User: The target is the esterase TesA from Eubacteriales, possibly a single domain of it: MKLVAIGDSITEGYPFSRQESWVKYLAEELKCEVINQGIKGDFTKGMLERFERDVLTYMPTHVIVLGGANDAYEEISLKQVSENFRRMIELSKKKNIIPILGLPTPSLLPEEERFLEDYRKWLIEYAAKESILMIDFYSPFRLRINAGQAAELFVDEVHPSKMGYAFMGEIASQIWKSWKII
The starting design is a 92-residue minibinder: SRLRELVDELEAAVDAEELDVDEVERIFERMVEEVGVEPGHVLMFNVPVELFREAKAATDDPAERRDALEDFRGYMYYLIFNLRQEAAARDQ

Modelled complex:
């Protein structure tokens, strides 16, 4: 089993190294190779443009696609963002790579969060309708934020702390282990 | 299988025009008790339930409550998809 995680700064592990990313935690829990293809500042369009180079060439069994935070910050339309996700999913399926969608973690910036909410609603519906595996990073974080724990989970308005990345890794591991067919 | 039967029951409750979150919870609890589920499935249920109850408690506005309920319904369809995968795996 060989995984690629493609995404932005929150996959790369910013502001820390890739060793602190949730990708590393997941690799350790699954005892498998997971390639971290997070790029700070990337958009879903950029992820799509590099998808062949950074995902397909590795011939992984699975790809985790976690994006949209920078799109939301720049207020990119749901139509554009959803089209980019559809294309990445289509490319994966064409190569017999099992695609997995990540629901983005919350932003503490209200304007960005409004766009992320629209993207998440679409992602949930899309994943359910098209039978695509999904990791919900969002709702456990939201619950912790509501309980006053944002300072433990974030180093700024959008980037996880080390504890936040560990929490993402725990979420991903628990959800992955529920997928007995994979 | 018994899991499949309980998932069918859960889906019927989630499909209901007037979604009763307490009924959905009772069905899921029976599923956990009778056939067991993975910790990840418990996570997929418990966190959205808590978010729904917090949102409902935060407002008396019927439109806001309806929006919270529809968000919950979306999460439940995704849980059902995952439980059907588990049921299929058990049948193999």
């Amino acid at each position: 089993m060989k995984l690629v995680a493609i995404g932005d700064s929150i996959t790369e592990g910013y502001p820390f190294s890739r060793q602190e990313s949730w990708v590393k935690y997941l690799a350790e829990e699954l005892k498998c190779e997971v390639i971290n293809q997070g790029i700070k500042g990337d958009f879903t369009k950029g992820m799509l443009e590099r998808f062949e180079r950074d995902v397909l060439t590795y011939m992984p069994t699975h790809v985790i696609v976690l994006g949209g935070a920078n799109d939301a910050y720049e207020e990119i339309s749901l139509k554009q963002v959803s089209e980019n996700f559809r294309r990445m999913i289509e490319l994966s399926k064409k190569k017999n790579i099992i695609p997995i969608l990540g629901l983005p973690t919350p932003s503490l910036l209200p304007e960005e969060e409004r766009f992320l909410e629209d993207y998440r609603k679409w992602l949930i519906e899309y994943a359910a309708k098209e039978s695509i595996l999904m990791i919900d990073f969002y709702s456990p974080f939201r619950l912790r934020i509501n309980a006053g724990q944002a300072a433990e989970l974030f180093v700024d308005e959008v980037h996880p702390s080390k504890m936040g990345y560990a929490f993402m890794g725990e979420i991903a591991s628990q959800i992955w282990k529920s997928w007995k067919i994979i | 299988s018994r899991l499949r039967e309980l998932v069918d029951e859960l889906e019927a409750a989630v499909d209901a025009e007037e979604l009763d979150v307490d009924e959905v919870e009772r069905i899921f609890e029976r599923m956990v008790e009778e056939v067991g589920v993975e910790p990840g499935h418990v996570l997929m249920f418990n966190v959205p339930v808590e978010l729904f109850r917090e949102a409902k408690a935060a407002t008396d506005d019927p439109a806001e409550r309806r929006d919270a309920l529809e968000d919950f319904r979306g999460y439940m369809y995704y849980l059902i998809f995952n439980l059907r995968q588990e049921a299929a795996a058990r049948d193999q």
Where does it sit on the target?

Model: Every structure and outcome here is a computational prediction, with no assay behind it. Residues numbered above 100 are the target's, and the others named are the binder's.

Binder helix 3 lays Leu43 and Met44 against target Ile175, and Val47 and Leu51 against a patch around Ser139 and Leu143. Helix 4 rests Tyr75 on Ile124 and Tyr78 on Met134. From a loop, Glu38 forms a salt bridge with target Lys180. Each round makes substitutions in the template, meaning the best design so far.

User: Is Val42Thr+Glu54Gln likely to make the binder stickier toward the target?

Model: Yes, it is predicted to be stickier, and it becomes the template. Both positions lie in helix 3. Residue 42 has no lasting contact with the target in either form, while Gln54 keeps the hydrogen bond to Asn146 without glutamate's charge. Elsewhere, Phe81 comes away from Ile132 and Leu133. These contacts don't explain the gain, and neither substitution can be credited alone.

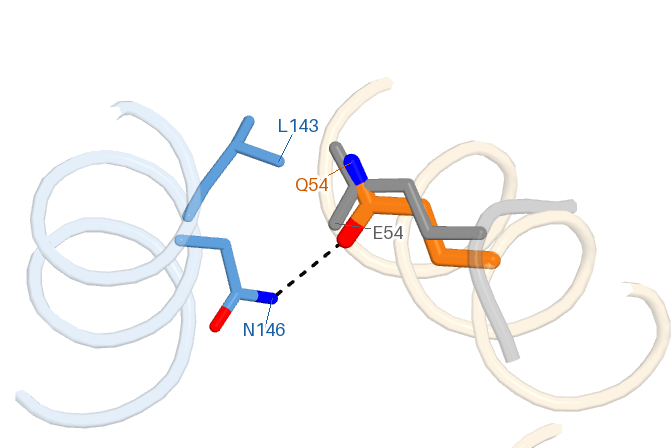
Glu54Gln, with the old side chain in gray, the new one in orange, and target Leu143 and Asn146 in blue. Only one of the repeated predictions is pictured each time, with dashes for its possible hydrogen bonds; the description keeps to bonds found in a majority of the models.

User: Summarise the binding consequence of the Glu38Gln+Leu51His variant.

Model: Greatly reduced binding is predicted, so the template stays. The variant cannot be placed on the target with any certainty. Glutamine removes the charge that paired loop residue 38 with Lys180, and histidine puts a polar ring where helix 3's Leu51 lay against Ser139, Arg142 and Leu143. Either or both could be responsible.

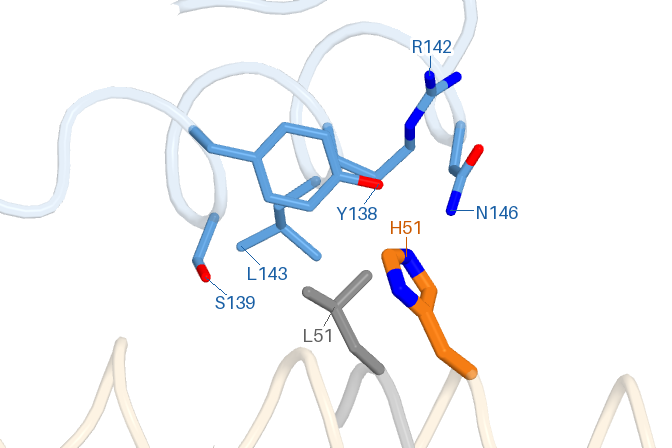
Leu51His with target Tyr138, Ser139, Arg142, Leu143 and Asn146.

User: Can you tell me whether Leu43Ser damages the interface?

Model: Yes, predicted binding suffers badly, and the substitution is dropped. In the template, Leu43 on helix 3 nestles against target Ile171 and Ile175. Serine gives up both for a hydrogen bond to Gln174, which probably cannot repay the cost of uncovering two hydrophobic side chains.

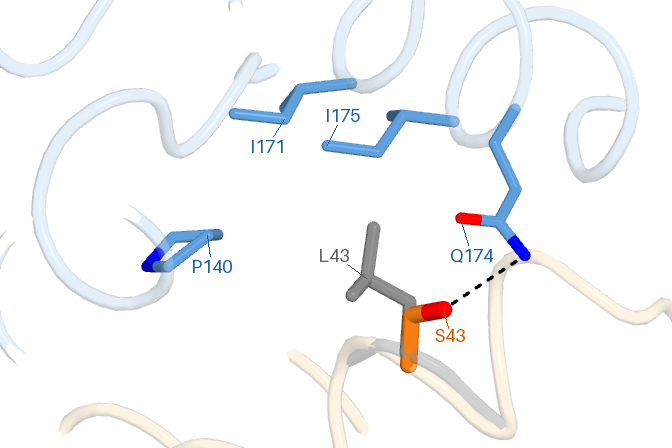
Leu43Ser with target Pro140, Ile171, Gln174 and Ile175.

User: Does Asp71Glu make the binder–target association less stable?

Model: No, computed stability is about the same, and the template keeps Asp71. This helix 4 residue only grazes target Lys121, and the longer glutamate grazes Tyr138 instead, while neighbouring Glu70 comes against Lys121. Exchanging one acid for another at so marginal a contact seems to matter little.

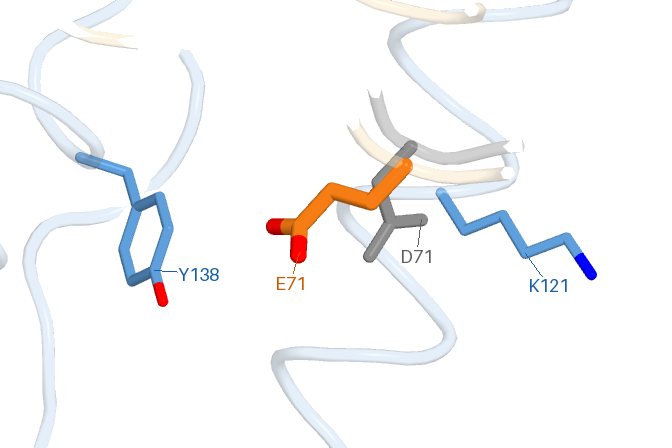
Asp71Glu with target Lys121 and Tyr138.

User: What happens to affinity when Met44Phe is introduced?

Model: Predicted affinity falls sharply, so Met44 stays. From helix 3, methionine rests on target Ile175, whereas phenylalanine lies against Met134 and Asp136. Binder Leu43 loses its hold on Ile175 too. The rigid ring, although hydrophobic, apparently cannot fit where the flexible chain does.

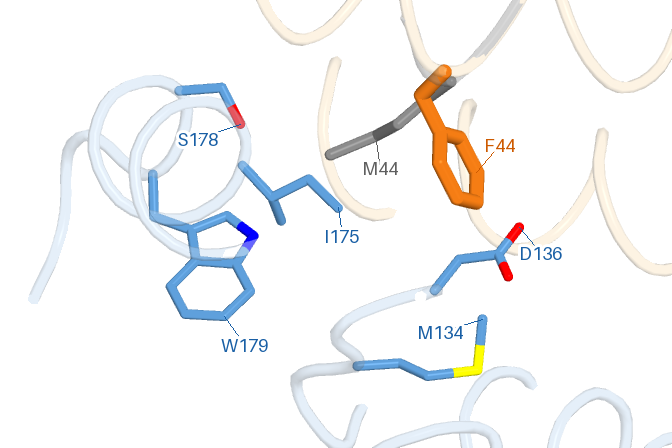
Met44Phe with target Met134, Asp136, Ile175, Ser178 and Trp179.

User: Would the binder bind better or worse after Leu19Val?

Model: Better, according to the prediction, and Val19 joins Thr42 and Gln54 in the template. This loop position makes no persistent contact with the target as either leucine or valine. An effect on the binder's own fold is possible, but the interface offers no explanation.

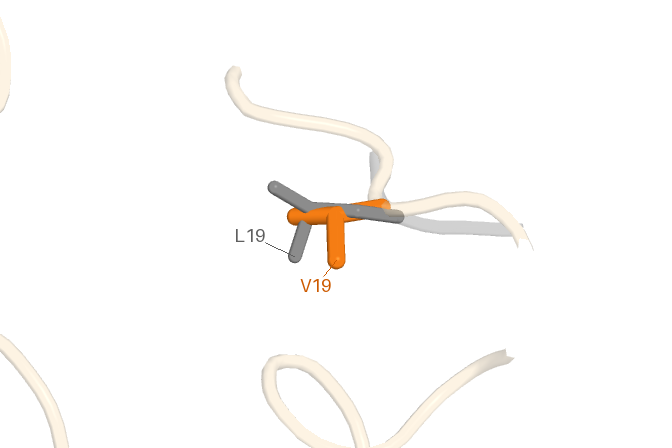
Leu19Val, with no target residue near enough to be drawn.

User: Is Gly74Phe likely to make the binder stickier?

Model: No, it is predicted to be less sticky, and the template is unchanged. Gly74 on helix 4 just brushes target Ile124. Phenylalanine presses against Ile124 and Glu125, but Tyr78, one turn along, loses its contacts with Ala127 and Leu133. The added bulk may cost that neighbour more than it contributes itself.

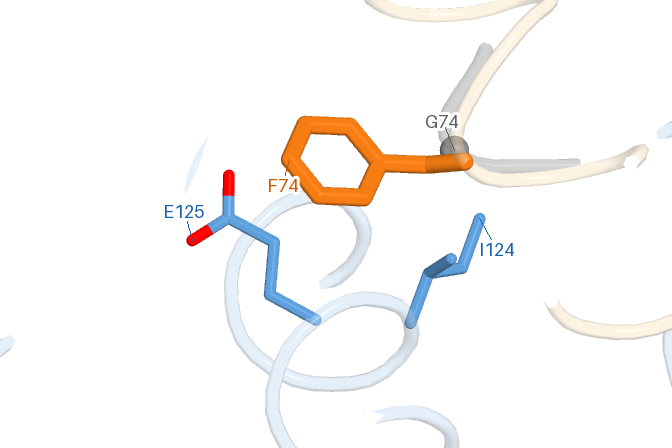
Gly74Phe with target Ile124 and Glu125.

User: Summarise what Glu38Ala+Gly74Phe does to binding.

Model: Modelled binding is greatly reduced, and neither substitution is kept. Phe74 again meets Ile124 and Glu125. In the loop, Ala38 still touches target Ser178 but cannot form the salt bridge to Lys180. Since Gly74Phe alone costs less on the same template, the further drop points to Glu38, probably through that charge pair.

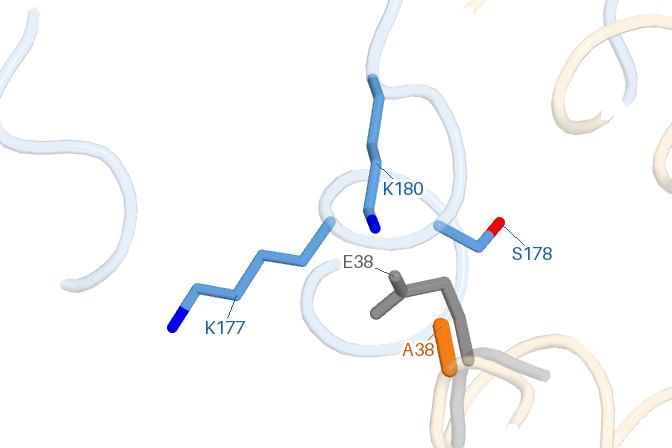
Glu38Ala with target Lys177, Ser178 and Lys180.

User: Can you tell me whether Val47Ala damages the interface?

Model: No, it is expected to benefit binding, and Ala47 enters the template. Alanine touches the same target residues as valine: Ser139, Pro140 and Leu143. Binder Pro48 now meets Ser139, Tyr75 stops packing against that serine, and Asp67 gains a salt bridge to Lys121. The smaller side chain may let helix 3 settle closer, and alanine also generally suits a helix better than valine does.

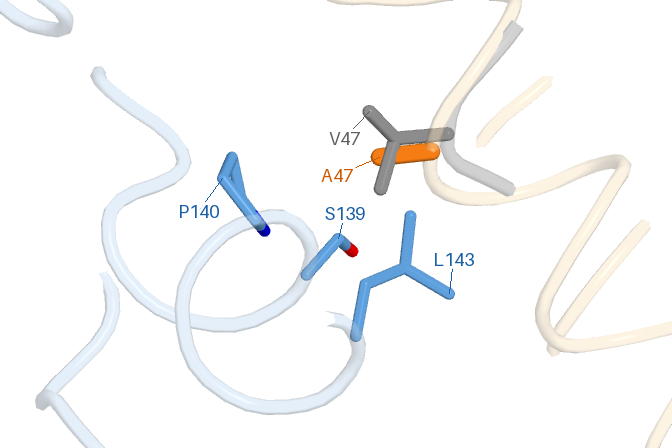
Val47Ala with target Ser139, Pro140 and Leu143.

User: Does Gln85His make the association less stable?

Model: Yes, the modelled association becomes less stable, so Gln85 remains. Glutamine on helix 4 lightly touches target Ile181, while histidine finds no regular partner. Nearby, Ala89 leaves Lys180, and binder Arg90 comes close to that lysine. Repulsion between the two positive charges may contribute to the loss.

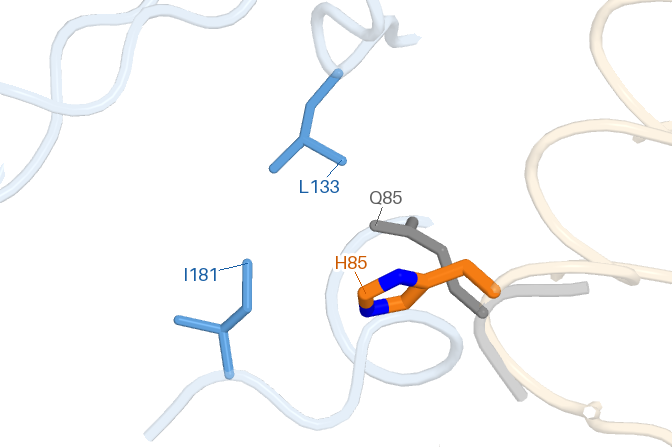
Gln85His with target Leu133 and Ile181.

User: What happens to affinity with Tyr78Arg+Phe81Leu?

Model: Computed affinity falls steeply, and the template stands. On helix 4, Tyr78 covers Ala127, Leu133 and Met134 and hydrogen-bonds to the backbone of Ile132 and Met134. Arginine keeps part of this and reaches Ala128, but loses Leu133 and the bond to Met134. Residue 81 moves from Ser131 to Ala128, and the links from Asn82 to Trp179 and Glu86 to Lys180 disappear. The aromatic rings may help seat this helix, though the round cannot separate their roles.

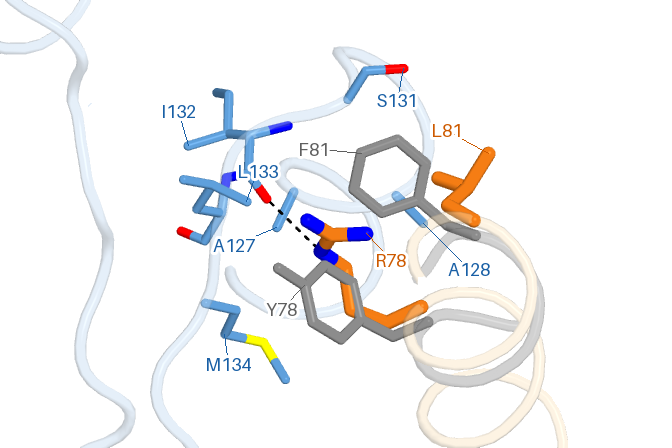
Tyr78Arg+Phe81Leu with target Ala127, Ala128, Ser131, Ile132, Leu133 and Met134.

User: Would the binder bind better or worse after Asn82Gln?

Model: Neither, as predicted binding is similar, and Asn82 is retained. Its hydrogen bond from helix 4 to target Trp179 gives way to glancing contacts with Leu133 and Trp179. Tyr78 gains Ala128, while Asp67 loses its bridge to Lys121. Neither lost interaction appears essential.

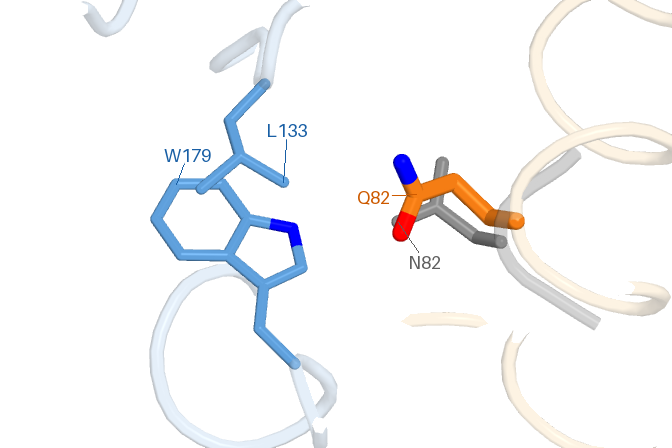
Asn82Gln with target Leu133 and Trp179.

User: Is Gly40Asn+Met44Lys likely to make the binder stickier?

Model: No, it is predicted to be far less sticky, and this helix 3 pair is discarded. Gly40 skims Gln174, Ile175 and Ser178, whereas asparagine holds no contact, and Lys44 leaves Ile175 for Gln174. The whole binder shifts: His41 moves from Ser178 to Ile175, Phe45 meets Pro140 and Phe167, and Glu38 loses Ser178 and Lys180. A charge is plausibly unwelcome beside Ile175, but Asn40 may share the blame.

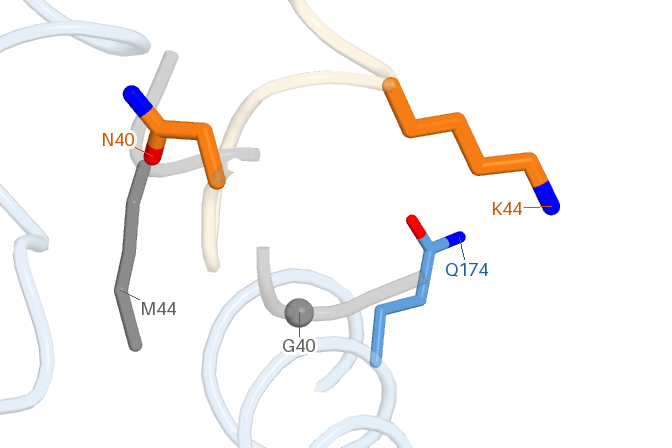
Gly40Asn+Met44Lys with target Gln174, the old binder laid onto the new pose.

User: Summarise the binding consequence of Met44Arg.

Model: Much weaker binding is predicted, and the template keeps methionine. Arginine still lies against target Ile175 and adds a hydrogen bond to Ser178. However, His41 loses Ser178, Tyr78 loses Leu133, and Asp67 parts from Lys121. Accommodating a large charged group here seems to disturb the wider interface.

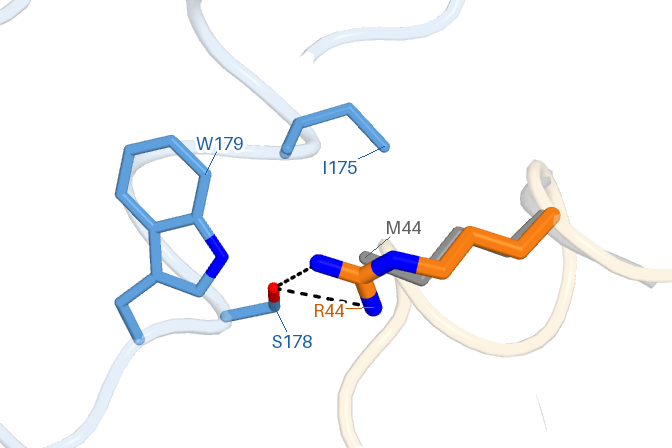
Met44Arg with target Ile175, Ser178 and Trp179.

User: Can you tell me whether Met44Ile damages the interface?

Model: Yes, binding is expected to suffer, so it is not adopted. Isoleucine preserves the hydrophobic contact with target Ile175, which may be why it costs less than phenylalanine or arginine. Elsewhere, Gln85 settles against Ile181 and Glu86 loses its salt bridge to Lys180. Taken together, the variants suggest that position 44 suits a flexible, unbranched, uncharged chain.

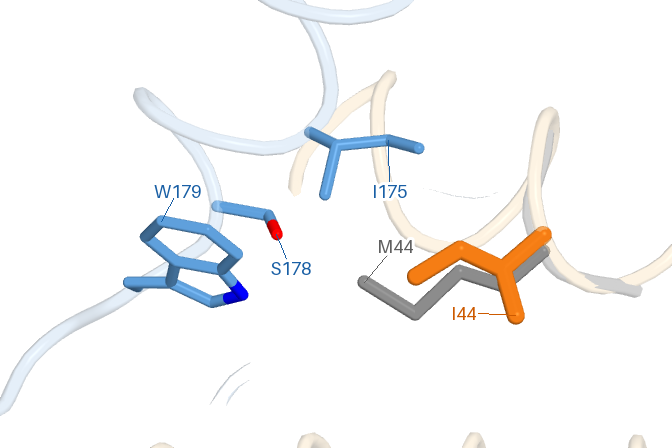
Met44Ile with target Ile175, Ser178 and Trp179.

User: Does Leu43Phe make the association less stable?

Model: Yes, predicted stability drops, and Leu43 stays. The ring keeps target Ile171 and reaches Pro140 and Gln174, but gives up Ile175. The salt bridges from Asp67 and Glu86 also go. Both serine and phenylalanine lose Ile175 here, so leucine's advantage is probably a shape that spans the two isoleucines.

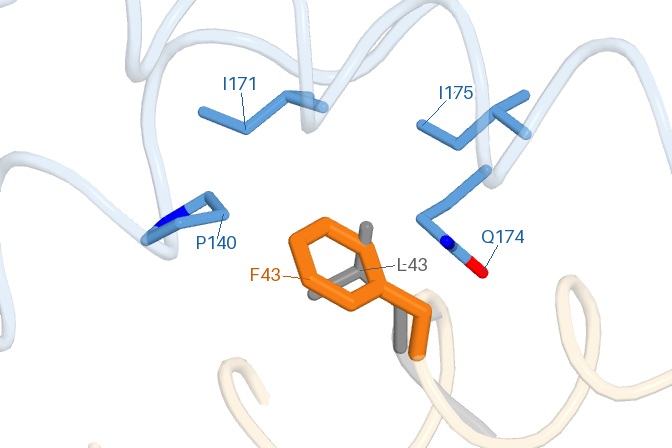
Leu43Phe with target Pro140, Ile171, Gln174 and Ile175.

User: Which design comes out best overall?

Model: The template carrying Leu19Val+Val42Thr+Val47Ala+Glu54Gln. It is predicted to bind far better than the starting design, and its interface is modelled with confidence.
Its sequence is: SRLRELVDELEAAVDAEEVDVDEVERIFERMVEEVGVEPGHTLMFNAPVELFRQAKAATDDPAERRDALEDFRGYMYYLIFNLRQEAAARDQ

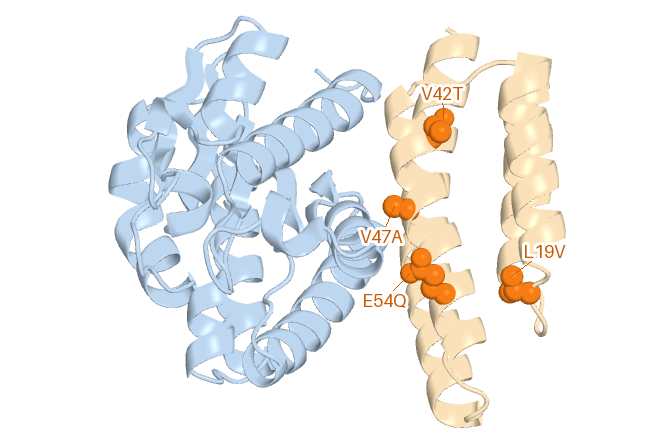
The whole final complex, with the target pale blue, the binder pale orange, and side chains that differ from the start as orange spheres.

User: What does this target want from a binder?

Model: The predictions favor closely fitted hydrophobic side chains on helix 3: leucine at 43 across target Ile171 and Ile175, methionine at 44 on Ile175, and a small alanine at 47 against Ser139, Pro140 and Leu143. Leu51 beside Leu143 and Gln54 bonding to Asn146 continue that face, though neither is tested alone.

On helix 4, the favored design keeps aromatic Tyr75, Tyr78 and Phe81, with Tyr78 bonding to the target backbone at Ile132 and Met134. Acidic Glu38 and Glu86 pair with target Lys180, the evidence being stronger for Glu38. Positions 71 and 82 tolerate conservative substitutions, and Val19 is favored for reasons the contacts don't reveal.

The predictions argue against charge, rings or branching at 44, a small polar residue or a ring at 43, a bulky ring at 74, histidine at 85, and removing the acid at 38. They generally favor preserving the fit around Ile175 and Lys180 over adding new contacts at its expense.